A nanobody against a PqqD family protein from Eubacterium

A lysine on one of the target's helices lies among several side chains of the nanobody's CDR3 loop, with a phenylalanine beside it and an exposed strand edge nearby. All structures and binding effects here come from computation, not measurement.

Target: MKIKEGFILRKVGGSNVIVPTGNETNEFNGMITTNDTGAFIFEKLQSGMNSDEIVKTITEEFEIDSETATKDVEKFIEKMKDANIFE

Starting nanobody: QVQLQESGGGLVQAGGSLKLSCTASGLTVSTADMGWFRQIARKKREFVASIVRGTGLKNYLDSVKGRFIISRDDAKNTLYLQMNSLKPEDTAVYYCAADNDPLGVTIWGKMKYWGQGTQVTVSS

Structure prediction before any mutation:
């Protein structure tokens, strides 16, 4: 599962903002805001990681249990599907 | 259950001002992403202004920048939109919207909670 080209993550005023660029501005007329965990997940999805790889990375980076990390990653991915940012 | 109630709409002359209020219940405005949207007759609802939970980061539709100011009063649990230098093209039903997703992710094109709307009419 791969994020469409033309979505970028910016840090603005302490907030993480995912915004469309180029052709995506015609179909996506809003932005997405997220916390640092969501920004981390977004960046890993852009780099081509699957959900299992992301969960493992989160459990190593943030000292949270695998069950919580799995729920957070799955919920984030559901949100991104609702926003139509996947190819 | 979350309820959002807008008020402060009305008829105003071009160049005039209005201040819209949105009082929330079942949701704390300081911990939610909050925004104003408007629907011009027979058009899709469009984003007007936002204030992000916590940081208070504000964003505006380009055509209202410098004229509209979003704010919140945490003690009154109320979101505001100060609208200055109003133009006839600002005529619309204005909606308050909120999203308090626990993961902190907000899709501003698909807000979870909506008010009933308040009519703003700007005459020439």
């Amino acid at each position: 599962m791969k994020i469409k080209e033309g979505f970028i993550l910016r840090k603005v005023g302490g907030s993480n903002v995912i915004v469309p660029t180029g052709n995506e501005t015609n179909e996506f007329n809003g932005m997405i805001t997220t916390n640092d965990t969501g920004a981390f997940i977004f960046e890993k999805l852009q780099s081509g990681m699957n959900s299992d790889e992301i969960v493992k990375t989160i459990t190593e980076e943030f000292e949270i249990d695998s069950e919580t990390a799995t729920k957070d990653v799955e919920k984030f991915i559901e949100k991104m599907k609702d926003a139509n940012i996947f190819e | 259950q979350v309820q959002l109630q807008e008020s402060g709409g009305g008829l105003v002359q071009a160049g005039g001002s209005l201040k819209l209020s949105c009082t929330a219940s079942g949701l704390t405005v300081s911990t939610a992403d909050m925004g104003w949207f408007r629907q011009i007759a027979r058009k899709k609802r469009e984003f007007v202004a936002s204030i992000v939970r916590g940081t208070g980061l504000k964003n505006y539709l380009d055509s209202v920048k410098g004229r509209f100011i979003i704010s919140r009063d945490d003690a009154k649990n109320t979101l505001y939109l100060q609208m200055n230098s109003l133009k006839p093209e600002d005529t619309a039903v204005y909606y308050c919207a909120a999203d308090n997703d626990p993961l902190g992710v907000t899709i501003w094109g698909k807000m979870k909670y909506w008010g009933q709307g308040t009519q703003v009419t700007v005459s020439s």

Numbering runs sequentially along each chain, without an antibody scheme. The lysine is target K79, and the phenylalanine is F76. CDR3 also pairs its backbone with target M31 and T33, while CDR2 reaches target V12 and S15. Every mutation is in the binder, and each mutant is compared with the parent, the best design up to that point.

Mutant 1. When T106A is modeled, the complex is destabilized. This CDR3 position keeps its backbone hydrogen bond to target T33, and CDR2 even gains some packing, so the contacts do not explain the loss. Threonine favors an extended backbone and may hold this stretch in shape better than alanine.

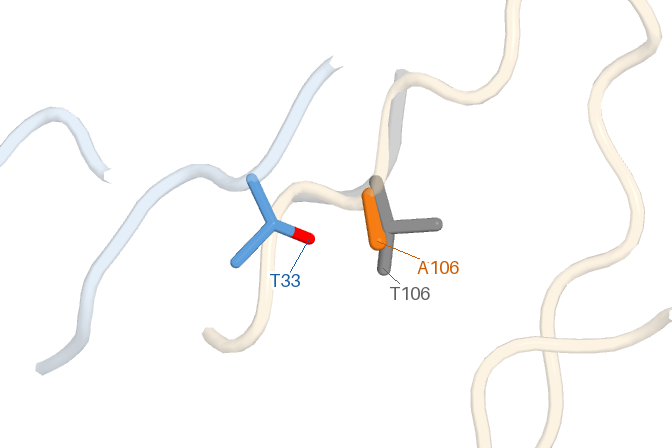
T106A beside target T33, with the old side chain in gray, the new one in orange and target residues in blue. In every panel, a dashed line is a polar contact in that particular model; the text follows the consensus of the predictions, so the two can differ.

Mutant 2. D33Y, in CDR1, appears to impair predicted binding severely. The binder's aspartate only grazes target T33, and with tyrosine no reliable complex emerges. The ring may be too large for the space beneath CDR3.

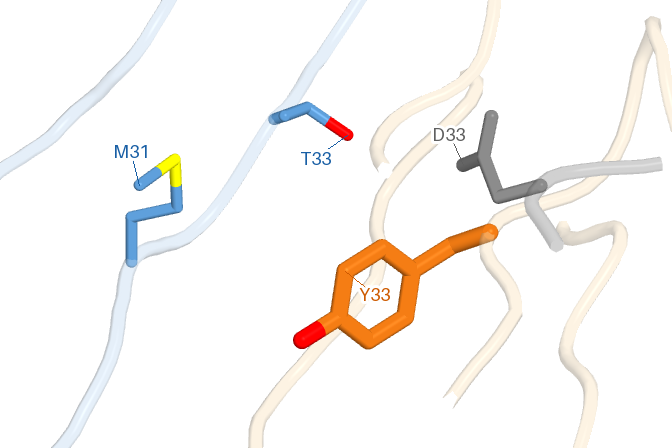
D33Y with target M31 and T33.

Mutant 3. After D101E, the predicted affinity is about the same. The longer CDR3 side chain still lies against target K79 but loses the salt bridge. Binder L103 gains backbone hydrogen bonds to target T34 and N35 while leaving K75, so the changes may cancel.

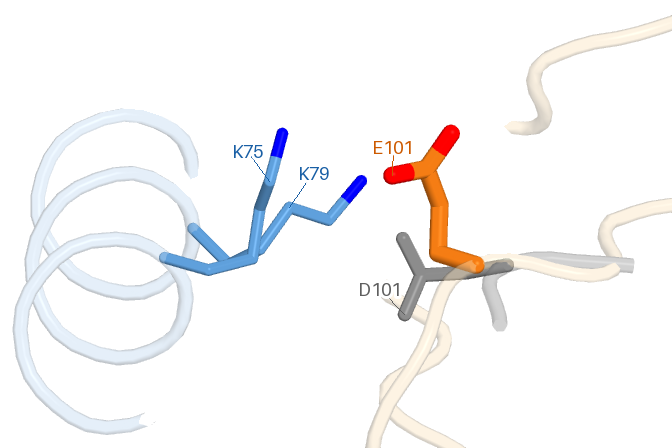
D101E with target K75 and K79.

Mutant 4. By my reading, G104S is a loss for predicted binding. The CDR3 glycine sits at the fringe of target T33, T34 and N35, and serine adds packing against N35. That contact does not account for the decline, though the loop may miss glycine's backbone freedom.

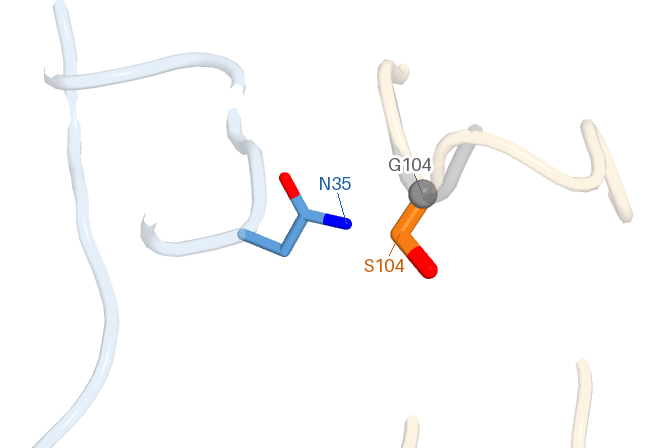
G104S beside target N35.

Mutant 5. With V105Y, the complex is expected to form far less readily. Tyrosine keeps this CDR3 valine's contacts with target F76 and K79 and extends to T34 and G38. However, binder L103 comes away from F76, and D101 stops packing against K79. The ring probably pushes its neighbors out of place.

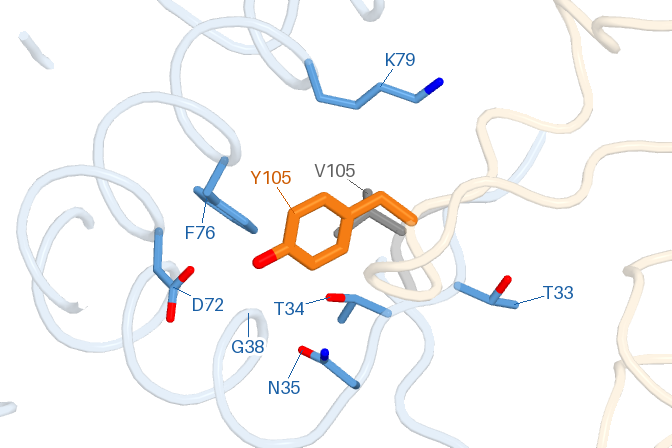
V105Y among target T33, T34, N35, G38, D72, F76 and K79.

Mutant 6. Modeling D101S gives a more stable complex. Serine replaces the salt bridge to target K79 with a hydrogen bond and still packs there, while binder D99 takes over as the lysine's charged partner. Binder L103 gains a backbone hydrogen bond to target T34 but leaves K75, and T55 settles against target S15. The benefit may come from this wider rearrangement. D101S is carried forward as the parent.

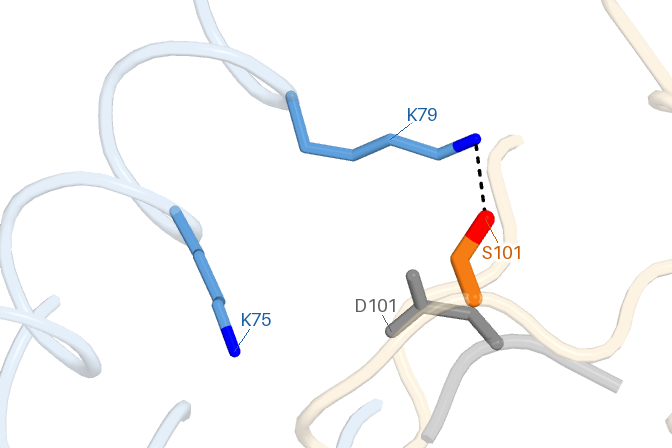
D101S with target K75 and K79.

Mutant 7. W108I appears to damage predicted binding badly. The CDR3 tryptophan packs against target M31, pairs with its backbone and hydrogen bonds to T33. The mutant has no dependable placement on the target, plausibly because isoleucine offers neither the broad ring nor its hydrogen bond donor.

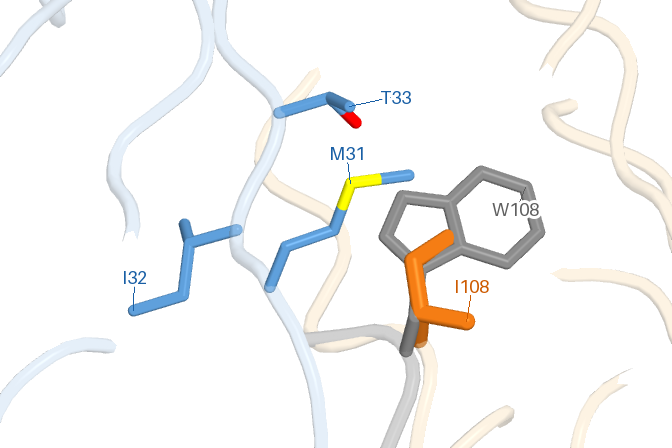
W108I with target M31, I32 and T33.

Mutant 8. After K110P, the computed affinity is much lower. The CDR3 lysine hydrogen bonds to the backbone of target D82, and with proline the docking becomes uncertain. Proline cannot donate that bond and also restricts the backbone, so either effect could be responsible.

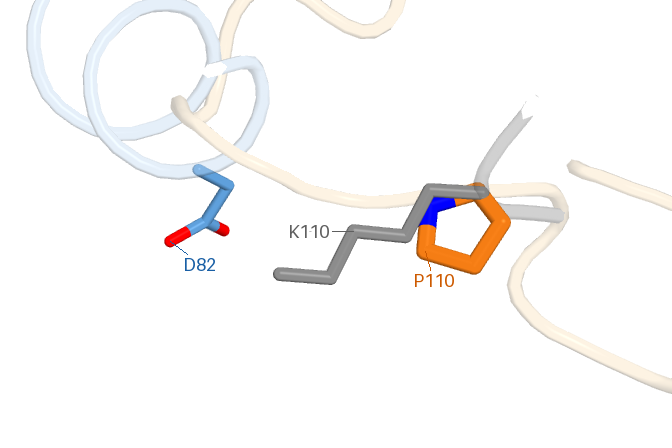
K110P near target D82, with the mutant laid onto the parent's pose.

Mutant 9. I read T106R as a large loss for predicted binding. The threonine's backbone pairs with target T33, whereas arginine yields no trustworthy complex. Since both a smaller and a much longer side chain fare worse, threonine's compact, branched shape seems to suit this strand pairing.

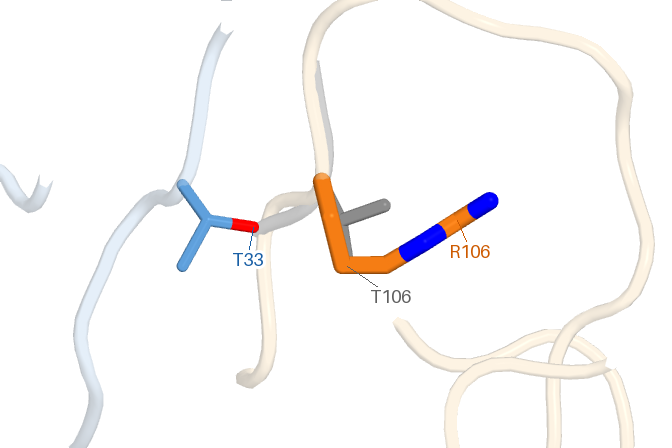
T106R beside target T33.

Mutant 10. If the binder undergoes S101Y, the complex is predicted to form more readily. Tyrosine gives up serine's hydrogen bond to target K79 but packs against both K75 and K79 and hydrogen bonds to the K75 backbone. An aromatic ring can rest on the hydrocarbon stems of lysines while its hydroxyl finds a polar partner, which likely explains the gain. This mutant becomes the parent.

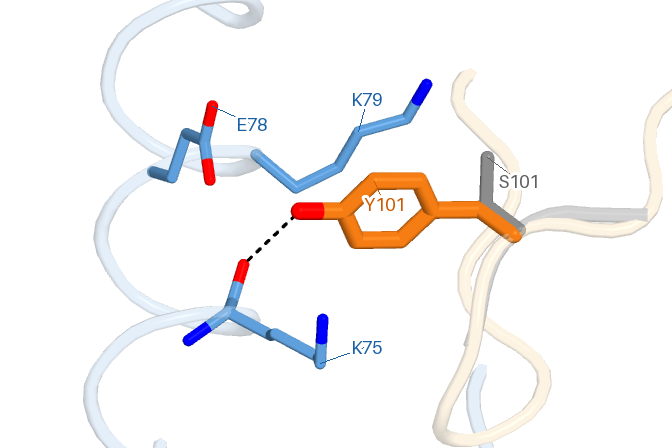
S101Y with target K75, E78 and K79.

Mutant 11. When I107L is modeled, the complex is essentially unaffected. Either isomer at this CDR3 position packs against target I32, K79, D82 and A83, suggesting that hydrophobic bulk matters more here than branching. Binder D99 loses its salt bridge to K79 at no evident net cost. The parent keeps I107.

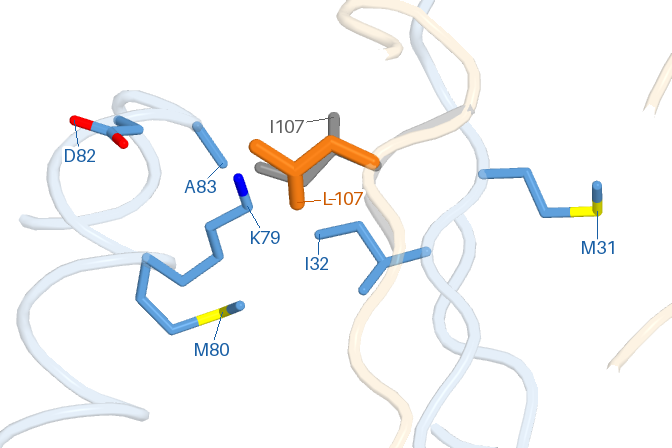
I107L among target M31, I32, K79, M80, D82 and A83.

Mutant 12. G109N appears to have little effect on predicted binding. The CDR3 glycine makes a backbone hydrogen bond with target N29, while asparagine only brushes N29 and G30. This end of the backbone pairing seems dispensable, but nothing is gained and glycine stays.

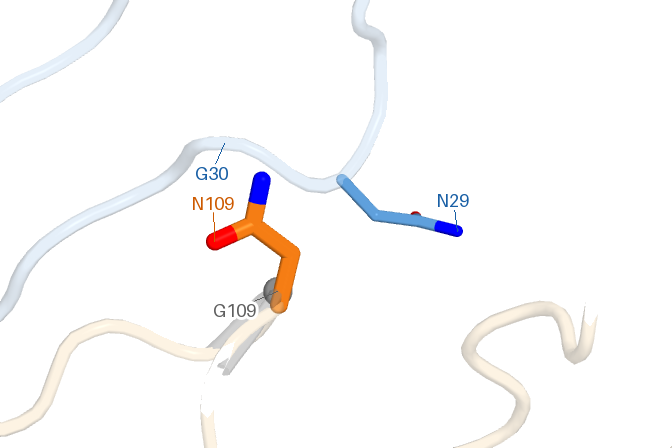
G109N near target N29 and G30.

Mutant 13. After G104I, the predicted affinity is far lower. Glycine lies loosely beside target T33, T34 and N35, and isoleucine leaves the binder without a credible pose. Branching right next to the backbone may be incompatible with the bend of the loop.

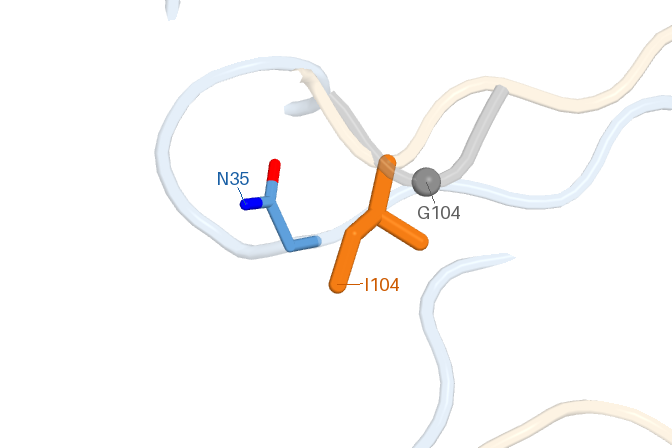
G104I beside target N35.

Mutant 14. As I see it, L103R is a major loss for predicted binding. The CDR3 leucine packs against target T37, D72 and F76, with backbone hydrogen bonds to T34 and N35. Arginine forms a salt bridge with D72 but loses T37, F76 and part of that hydrogen bonding. A charge pair seems a poor exchange for a well-seated hydrophobic side chain.

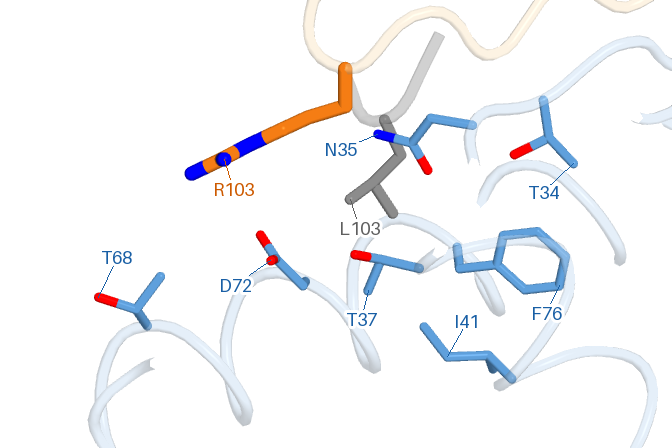
L103R among target T34, N35, T37, I41, T68, D72 and F76.

Mutant 15. With G104H, the complex is expected to form about as readily. Histidine adds packing against target N35, while binder L103 loses a backbone hydrogen bond to that residue. Size alone therefore cannot explain position 104, and the contacts do not show why histidine is tolerated when serine, on an earlier parent, is not. Glycine is retained.

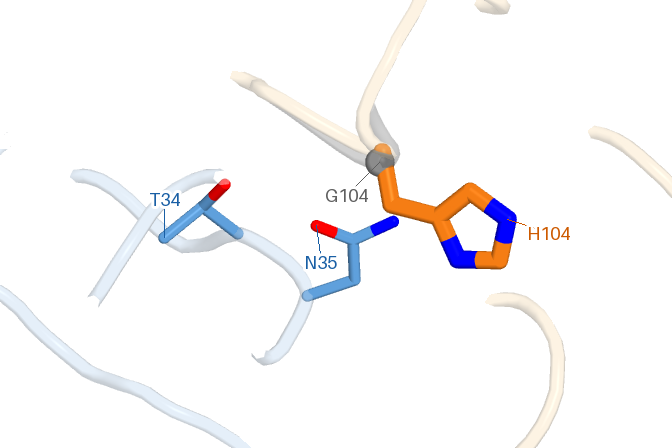
G104H with target T34 and N35.

Mutant 16. Modeling Y101L gives a much less stable complex. Leucine still packs against target K79 but loses both the packing and the hydrogen bond at K75. Binder D99 also drops its salt bridge, and I107 shifts from target D82 toward M80. Leucine is the only nonpolar residue tried at 101, so the position seems to need a polar group.

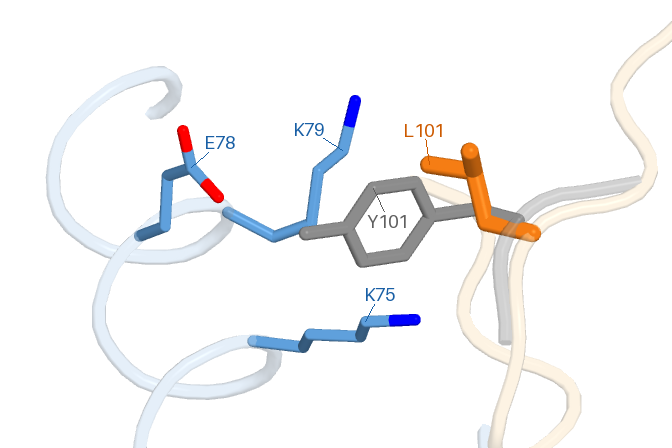
Y101L with target K75, E78 and K79.

Mutant 17. L57Y, in CDR2, appears to leave predicted binding about unchanged. Tyrosine covers target V12 and S15 just as leucine does. Binder Y101 gains a hydrogen bond to target E78, and T55 stops packing against S15. This patch seems to accept either side chain, and the parent keeps leucine.

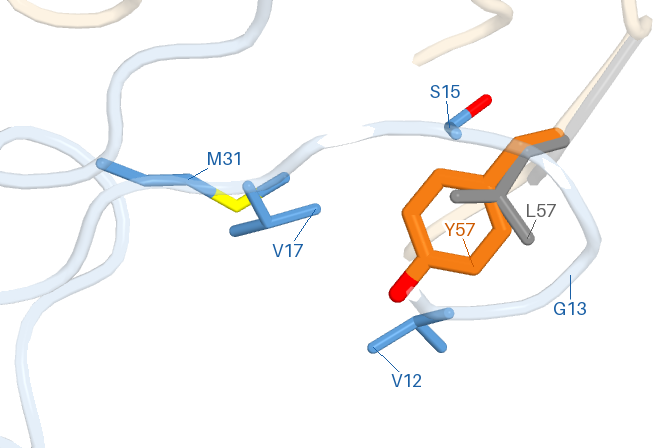
L57Y with target V12, G13, S15, V17 and M31.

Mutant 18. After P102E, the computed affinity is about the same. Both residues at this CDR3 position pack against target K75, and glutamate makes no salt bridge despite the nearby positive charge. Proline's rigidity does not seem essential, but the mutation is not adopted.

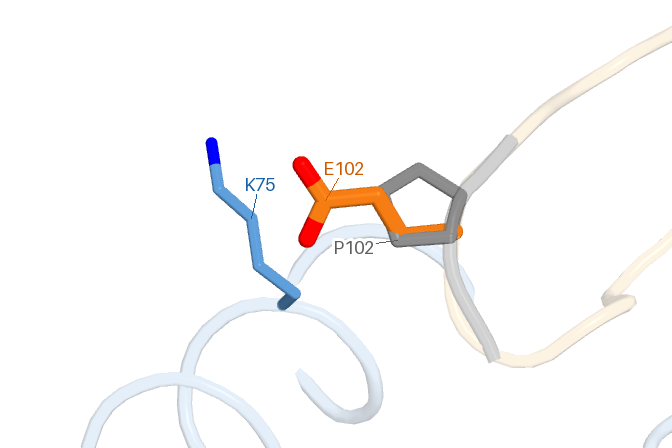
P102E beside target K75.

Mutant 19. To my eye, D99L is a severe loss for predicted binding. The CDR3 aspartate forms a salt bridge with target K79, and leucine gives no convincing complex. I107L loses the same bridge without harm, so the aspartate may also support the loop's shape, or leucine may fit poorly here.

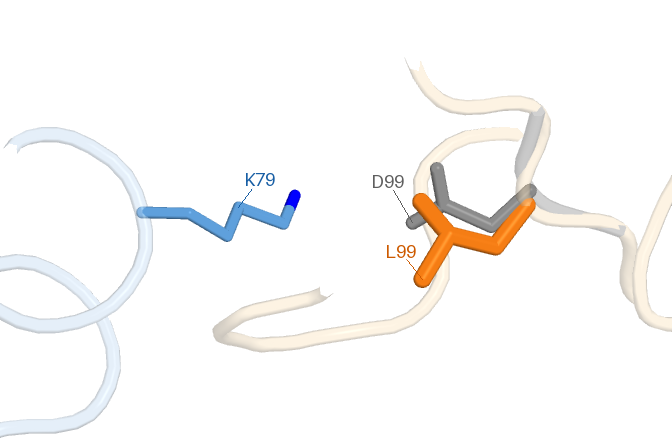
D99L near target K79, with the mutant laid onto the parent's pose.

The best design overall is mutant 10, which differs from the start only by D101Y, reached by way of serine. Its predicted binding is far better than the starting nanobody's, and its interface is modeled with confidence.

Final nanobody: QVQLQESGGGLVQAGGSLKLSCTASGLTVSTADMGWFRQIARKKREFVASIVRGTGLKNYLDSVKGRFIISRDDAKNTLYLQMNSLKPEDTAVYYCAADNYPLGVTIWGKMKYWGQGTQVTVSS

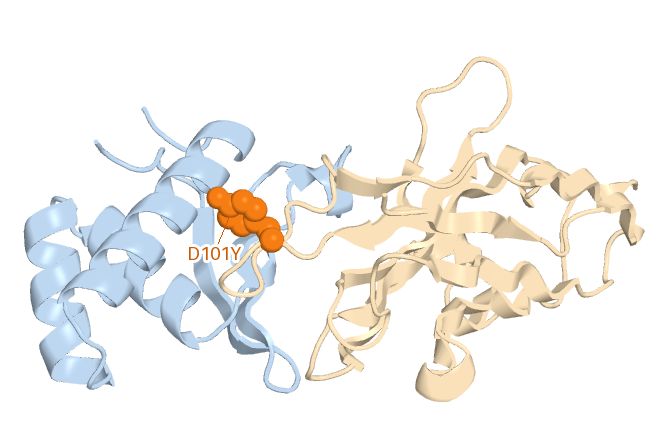
The whole final complex, with the target in pale blue, the binder in pale orange and the changed side chain, Y101, as orange spheres.

The predictions favor a CDR3 that covers the target's helical face while pairing with its strand edge. On the helix, they favor tyrosine at binder 101, lying across target K75 and K79 with a hydrogen bond available, and aspartate at 99 near K79. Modestly sized hydrophobic residues suit the surface around target F76 and I32: leucine at binder 103, valine at 105, and isoleucine or leucine at 107. Along the strand, they favor binder T106 paired with target T33 and the large ring of W108 against M31.

Binder 57, 102 and 109 each tolerate the substitution tried, without benefit. Glycine remains the safest choice at 104, and D33 and K110 are best kept. The predictions argue against tyrosine at binder 33 or 105, arginine at 103 or 106, leucine at 99 or 101, isoleucine at 104 or 108, and proline at 110. An added contact or salt bridge is a poor guide on this target when it costs the loop its existing fit.